A minibinder against a DUF2564 domain-containing protein from Salipaludibacillus

A tyrosine, offering both an aromatic ring and a hydrogen-bonding hydroxyl, marked one edge of a largely helical site on the target, a DUF2564 domain-containing protein from Salipaludibacillus. Binding was never measured, and every structure and outcome described here is a computed prediction.

Target sequence: MTEDYQTIEQIELAIKAAERTVGQATMSMDEDQLNNATMALEQAKKQLEQAKMQNMNHETWQYSTAMINRLSHQVEEAKE

Starting binder, 90 residues: SSSIIRALARLALAPVLLILRKAGLRELAQELVDAARQSPETQRRAAEQFLRDAQDPGSSRRGRELGKMSPRGREHLADALKTLIELLSQ

This is the structural model for those sequences.
Amino acid sequence: MTEDYQTIEQIELAIKAAERTVGQATMSMDEDQLNNATMALEQAKKQLEQAKMQNMNHETWQYSTAMINRLSHQVEEAKE
Amino acid sequence: SSSIIRALARLALAPVLLILRKAGLRELAQELVDAARQSPETQRRAAEQFLRDAQDPGSSRRGRELGKMSPRGREHLADALKTLIELLSQ
Repeated sequence: MTEDYQTIEQIELAIKAAERTVGQATMSMDEDQLNNATMALEQAKKQLEQAKMQNMNHETWQYSTAMINRLSHQVEEAKE
Repeated sequence: SSSIIRALARLALAPVLLILRKAGLRELAQELVDAARQSPETQRRAAEQFLRDAQDPGSSRRGRELGKMSPRGREHLADALKTLIELLSQ
């Protein structure tokens, strides 16, 4: 059971999707797009939670989870 | 893994841009976009300059523009910039 490149790629893709969605929202400042950005960040957080169950490097997982949570909080504060 | 951290660093620019654009500082936001397109090192240096000016808004043109933000808004910007700089320093 090696570290799964598919799992790492899935997390990377979810973070890239969140980047694009949040980026669109920052350009438009539209309320619906800001809500889509919140949903995309939640999806990226869920992918990281699933990686906890899939033999990911613990140190990388802890750091990445802390960072995505911090970034999500910052986006939510910025919307207010 | 460095690929996840690099993706997080790219995402970390977004809260900074959101804060600046919501504050009406679109040209400042574009400066950071342009820096990020050049290199991670250029992005990090620009973010550090923005952080300095956000924490001590004063004589520079950027500092005066950031001074138009509320103190709470500058605090949120500083927190977002610190997160971005940390990720770019990995």

The binder laid helix 1 along a mostly hydrophobic strip of the target, while helix 5 ran past the target's Glu77, Gln74 and Arg70 to that tyrosine, Tyr63. Each variant carried one substitution in the binder and was compared with the working design, the best obtained up to that point.

(1) Leucine 87 to proline replaced a helix 5 residue that rested on the target's Tyr63 and Met67. Against the target, the proline form was predicted to perform worse than the working design. Pro87 only grazed Tyr63, and several helix 1 contacts were lost, including the hydrogen bond from binder Arg21 to target Thr26. Proline probably lacked the reach of leucine and may also have disturbed the end of the helix.

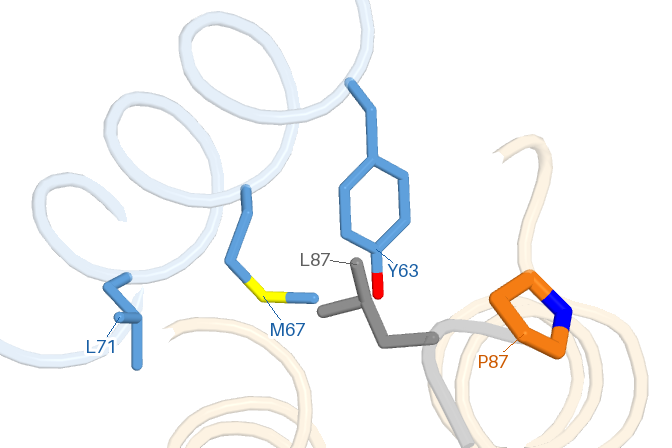
Leucine 87 to proline beside Tyr63, Met67 and Leu71, with the old side chain in gray, the new one in orange and target residues in blue. Dashes in these pictures mark polar contacts in a single prediction; the text goes by what most predictions agree on, which may be fewer bonds.

(2) Leucine 18 to asparagine altered a helix 1 residue nestled among the target's Thr26, Met29, Leu34, Val75 and Ala78. In the modelling, the substitution appeared to compromise binding severely. No reliable bound arrangement emerged, so new contacts could not be assigned. A shorter, polar amide was presumably a poor match for this largely nonpolar pocket.

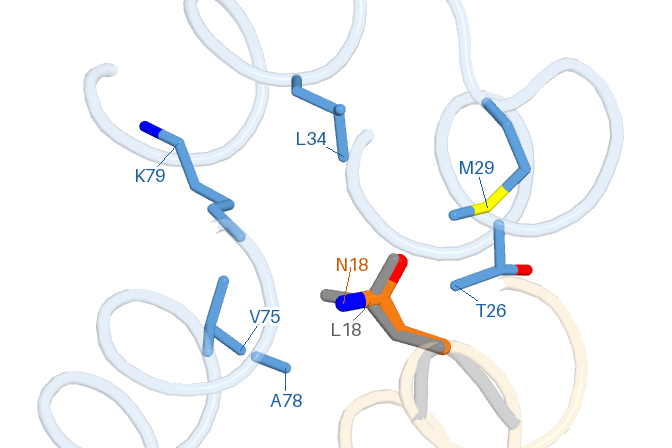
Leucine 18 to asparagine, superposed on the earlier design's pose, with target Thr26, Met29, Leu34, Val75 and Ala78.

(3) Leucine 18 to phenylalanine put an aromatic ring in place of the side chain that filled this same pocket. With phenylalanine there, the binder's affinity was expected to fall steeply. Again the complex could not be modelled with confidence. Taken with the asparagine result, this suggested that the pocket required leucine's size and shape as well as its hydrophobicity.

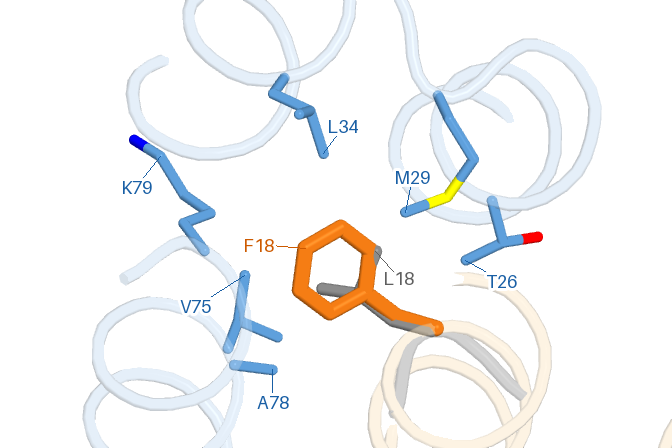
Leucine 18 to phenylalanine, superposed on the earlier design's pose, with target Thr26, Met29, Leu34, Val75 and Ala78.

(4) Leucine 8 to glutamate changed a helix 1 residue that lay against the target's Ile15, Ser64 and Ile68. Following this substitution, the target was predicted to be bound far less well than by the working design. The binder's placement became uncertain. A carboxylate is costly to bury and would probably not have reproduced leucine's close fit between the isoleucines.

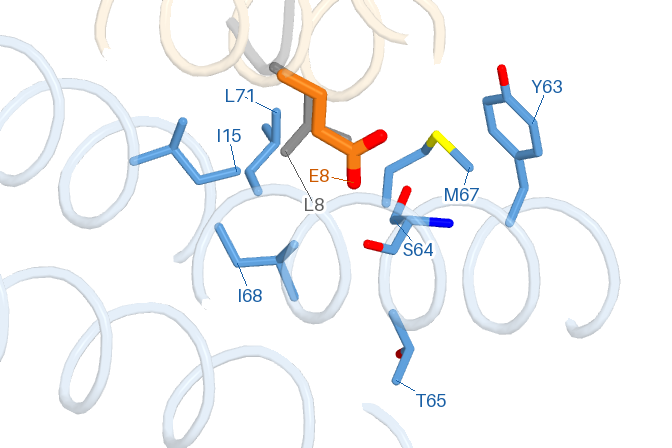
Leucine 8 to glutamate, superposed on the earlier design's pose, with target Ile15, Ser64, Met67 and Ile68.

(5) Leucine 8 to alanine trimmed the side chain facing target Ile15, Ser64 and Ile68 to a methyl group. The alanine form was computed to perform far worse than the working design, and it yielded no trustworthy pose. Since alanine adds no charge and favors helices, the likeliest cause was the loss of leucine's packing.

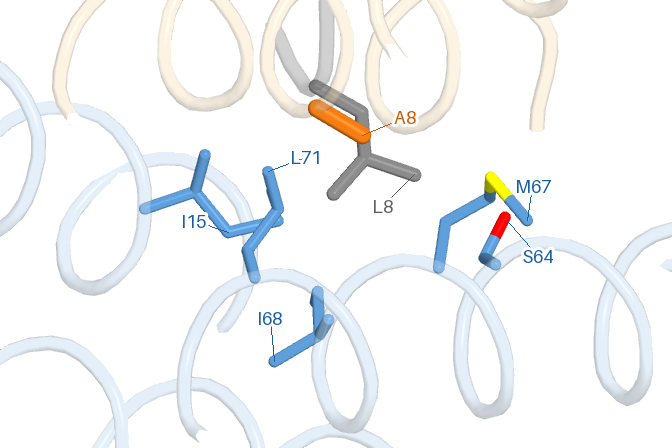
Leucine 8 to alanine, shown with target Ile15, Ser64, Met67, Ile68 and Leu71.

(6) Threonine 83 to glutamate replaced a helix 5 residue that touched the target's Arg70 and Leu71 and hydrogen-bonded to its Gln74. The substitution appeared to weaken predicted binding. Glu83 formed a salt bridge with Arg70 and a hydrogen bond to Tyr63, but gave up Leu71 and Gln74. Helix 1 contacts also shifted, with binder Leu11 leaving target Ala18 and Leu41. The exposed ion pair apparently did not make up for the compact threonine's fit.

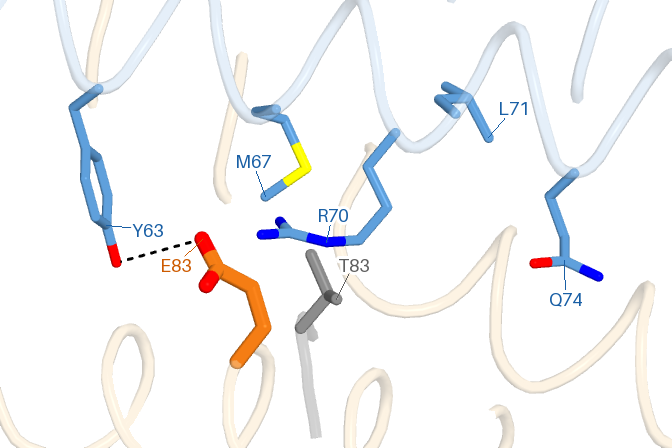
Threonine 83 to glutamate, shown with target Tyr63, Arg70, Leu71 and Gln74.

(7) Leucine 11 to methionine changed a central helix 1 residue enclosed by the target's Ile15, Ala18, Glu19, Val22, Leu41 and Leu71. For a binder carrying methionine, affinity was expected to fall. Met11 kept Ala18, Glu19 and Leu41 but lost Ile15, Val22 and Leu71, and the bond between binder Arg21 and target Thr26 disappeared. An unbranched chain probably could not span the pocket as the forked leucine had.

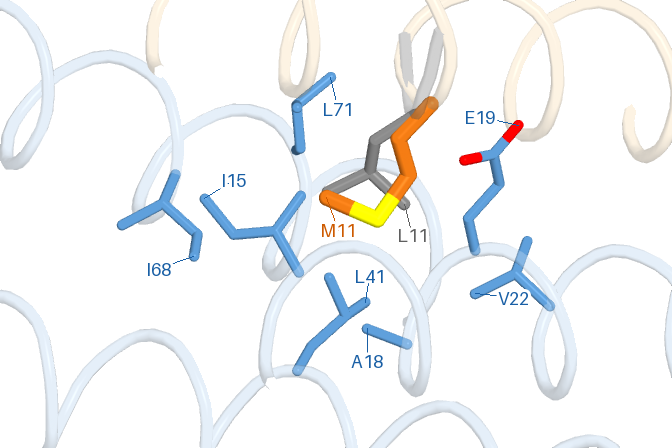
Leucine 11 to methionine, shown with target Ile15, Ala18, Glu19, Val22, Leu41 and Leu71.

(8) Glutamine 90 to leucine altered the binder's C-terminal residue, which leaned on and hydrogen-bonded to the target's Tyr63. After the change, the target was modelled as far more weakly bound. The binder adopted a different pose, with Leu90 against target Gln10, Leu13 and Ala14 and a backbone hydrogen bond to Gln10. Exchanging a polar partner of Tyr63 for an exposed hydrophobic group may have encouraged this competing arrangement.

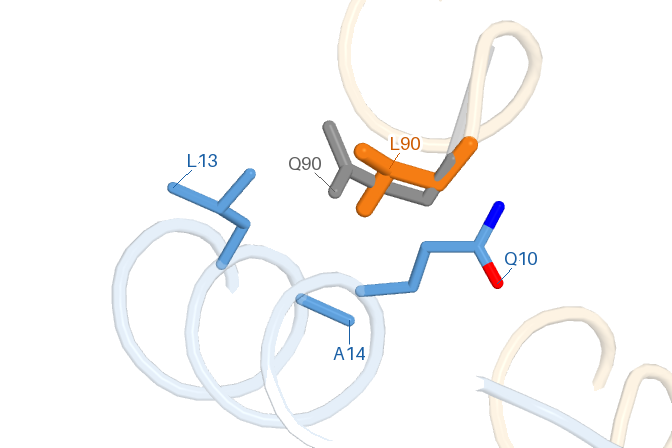
Glutamine 90 to leucine, with the old binder superposed on the new pose, beside target Gln10, Leu13 and Ala14.

(9) Isoleucine 4 to methionine replaced a residue near the start of helix 1 that contacted the target's Ile8 and Ile11. The methionine form was predicted to perform worse than the working design. Met4 retained Ile11 but exchanged Ile8 for Glu12, and further along the helix, binder Ala7, Leu18 and Arg21 each lost an interaction. The stiffer, branched isoleucine may have seated this end of the helix more firmly.

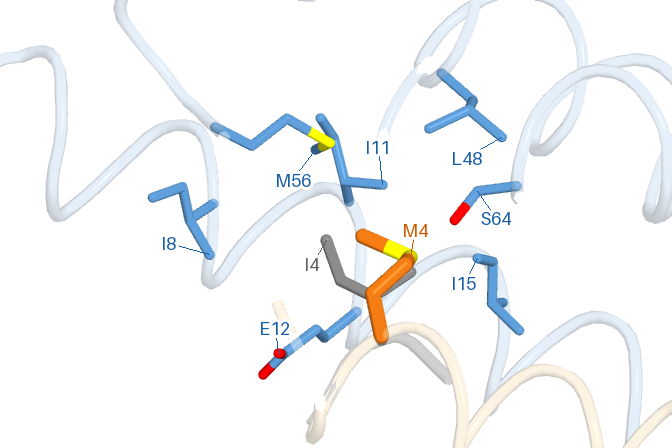
Isoleucine 4 to methionine, shown with target Ile8, Ile11, Glu12 and Ile15.

(10) Glutamine 43 to glutamate added a negative charge to helix 3, at a position with no consistent target contact. In the calculations, the substitution appeared to boost binding. Glu43 likewise stayed clear of the target, so the contacts did not explain the gain, although an effect on the binder's own fold was possible. This variant became the working design.

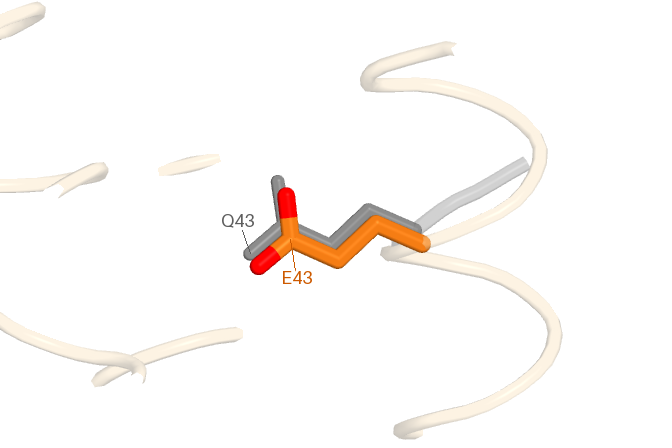
Glutamine 43 to glutamate, with no target residue near enough to be drawn.

(11) Isoleucine 4 to glutamine placed a polar amide where the binder had met the target's Ile8 and Ile11. With this substitution, affinity was expected to drop sharply. Gln4 left both isoleucines, contacting target Glu12 and Trp61 and hydrogen-bonding to Ser64. Binder Leu11 also lost target Leu71, and binder Asp79 lost its backbone hydrogen bond to Gln74. The new polar interaction was apparently a poor trade for isoleucine's fit on the hydrophobic patch.

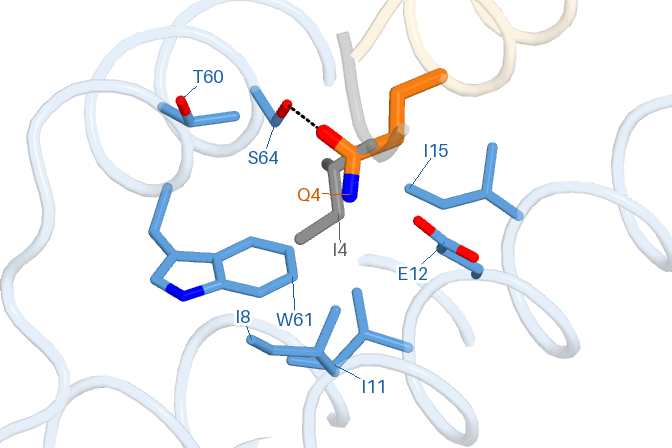
Isoleucine 4 to glutamine, shown with target Ile8, Ile11, Glu12, Trp61 and Ser64.

(12) Leucine 8 to tryptophan enlarged the side chain held by the target's Ile15, Ser64 and Ile68. The target was then predicted to be bound much less well than by the working design. Trp8 kept Ile68 but lay toward Met67 and Leu71, away from Ile15 and Ser64, while binder Ile4, Ala12 and Arg21 each lost a contact. The indole was probably too bulky for leucine's place and unsettled the helix.

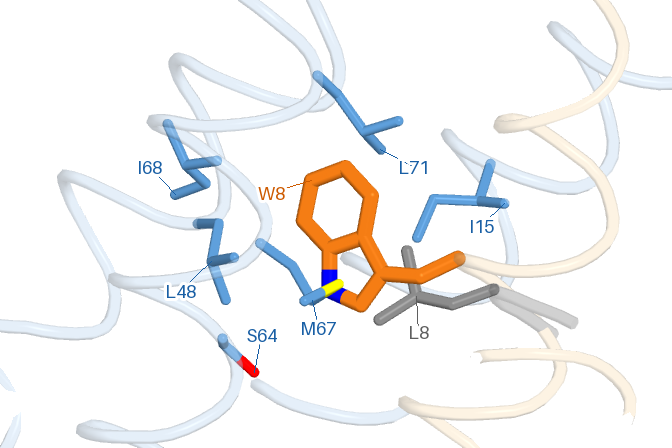
Leucine 8 to tryptophan, shown with target Ile15, Ser64, Met67, Ile68 and Leu71.

(13) Alanine 12 to lysine lengthened a helix 1 residue that touched the target's Leu71. The lysine form was modelled as performing on a par with the working design, and it was not retained. Lys12 contacted target Met67 instead. Binder Leu8 gained target Tyr63 and Met67, whereas binder Leu11 lost Ile15, Ala18 and Leu41. These changes may have roughly cancelled, with the flexible lysine keeping its charge in solvent.

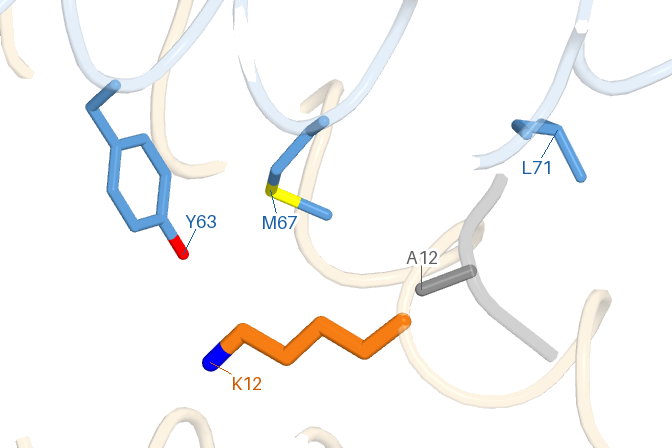
Alanine 12 to lysine, shown with target Tyr63, Met67 and Leu71.

(14) Isoleucine 4 to methionine was tested again, now alongside Glu43, replacing the side chain that rested on target Ile8 and Ile11. This time it appeared to compromise predicted binding severely. Met4 touched target Ile11 and Ile15 but again missed Ile8. Binder Leu8, Pro15 and Thr83 lost target Ile68, Val75 and Leu71, respectively, and binder Arg10 came near the like-charged target Lys16. Every replacement at position 4 had lost Ile8, suggesting that this contact helped to position the helix.

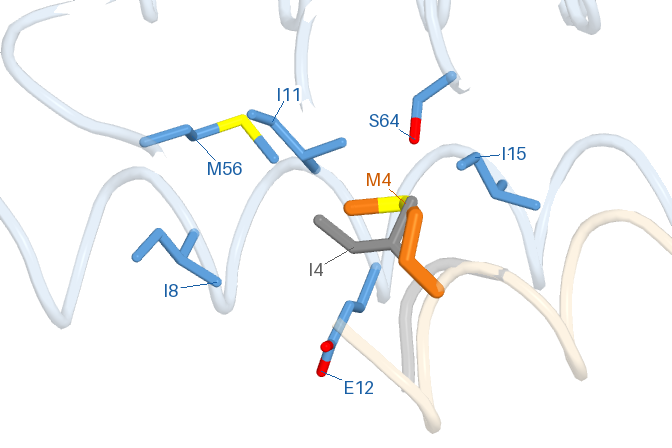
Isoleucine 4 to methionine, shown with target Ile8, Ile11, Glu12 and Ile15.

(15) Proline 15 to threonine changed a residue midway along helix 1 that lay against the target's Gln74 and Val75. With threonine in place, affinity was expected to rise. Thr15 kept both contacts. Binder Leu8 gained target Met67, binder Leu18 traded Val75 for Val22, and binder Arg72 formed a salt bridge with target Glu77, although binder Ile19 left Ala78. Threonine restored the backbone amide hydrogen that proline lacks, which may have let the helix settle better. The substitution joined Glu43 in the working design.

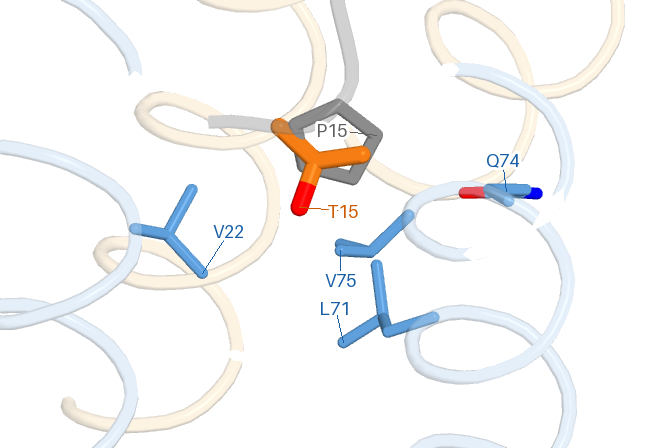
Proline 15 to threonine, shown with target Val22, Leu71, Gln74 and Val75.

(16) Alanine 14 to threonine modified a helix 1 residue in contact with the target's Val22. Following the substitution, the target was predicted to be bound about as well as before, and alanine was kept. Thr14 still touched Val22 and found no new partner, suggesting room for a slightly larger group but little to gain from it.

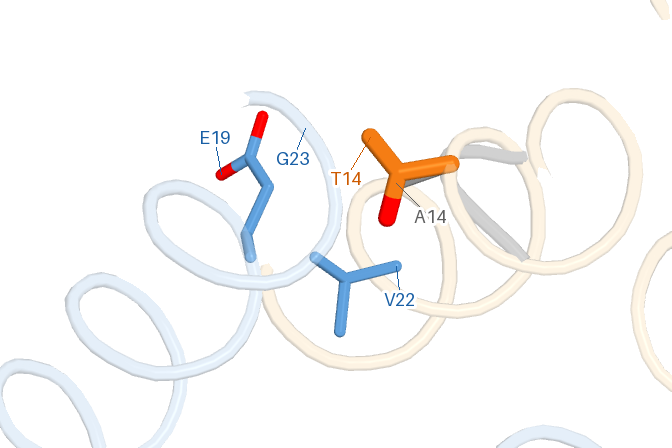
Alanine 14 to threonine, shown with target Glu19, Val22 and Gly23.

(17) Leucine 8 to valine shortened a side chain that now reached the target's Ile15, Ser64, Met67 and Ile68. The valine form was computed to perform far worse than the working design. Val8 held Ile15 and Ile68 but lost Ser64 and Met67. The binder's N-terminal end also lost its grip, with Ser1 leaving target Thr60 and Ile4 leaving target Ile8 and Ile11. As with the other replacements here, leucine's particular length and branching seemed to be needed.

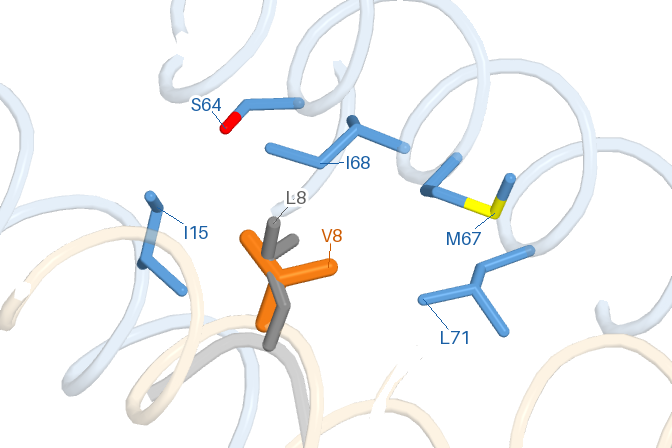
Leucine 8 to valine, shown with target Ile15, Ser64, Met67, Ile68 and Leu71.

The best design overall was variant 15, which combined proline 15 to threonine with glutamine 43 to glutamate. It was predicted to bind far better than the starting design, with a confidently modelled interface.

Final binder: SSSIIRALARLALATVLLILRKAGLRELAQELVDAARQSPETERRAAEQFLRDAQDPGSSRRGRELGKMSPRGREHLADALKTLIELLSQ

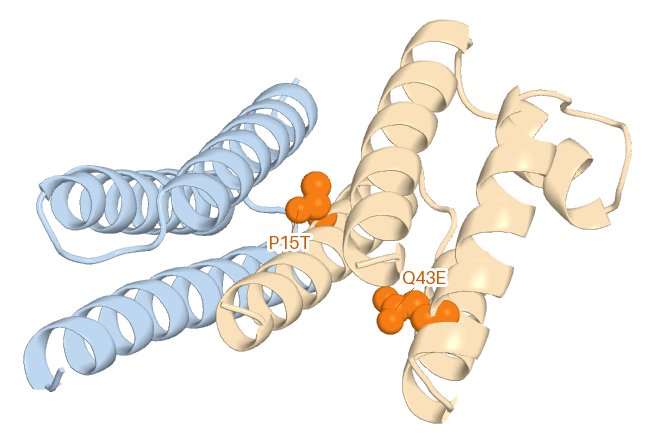
The final complex, with the target in pale blue, the binder in pale orange and side chains that differ from the start as orange spheres.

Overall, the predictions favored a row of branched aliphatic side chains on binder helix 1: isoleucine at 4 against target Ile8 and Ile11, leucine at 8 between Ile15 and Ile68, leucine at 11 among Val22, Leu41 and Leu71, and leucine at 18 beside Met29 and Leu34. Threonine was preferred to proline at binder position 15, while positions 12 and 14 tolerated lysine and threonine. On the other flank, the predictions favored binder Thr83 by target Leu71 and Gln74, Leu87 on Tyr63 and Met67, and a polar Gln90 bonding to Tyr63. Salt bridges from binder Arg10, Arg72 and Glu86 to target Glu19, Glu77 and Arg70 bordered the interface but were not tested directly, and Glu43 helped without a steady contact.

The predictions argued against proline at 87, a hydrophobic residue at 90, and trading Thr83 for an extra salt bridge. Above all, they disfavored polar or differently shaped side chains in the helix 1 row, where even hydrophobic replacements lowered predicted binding.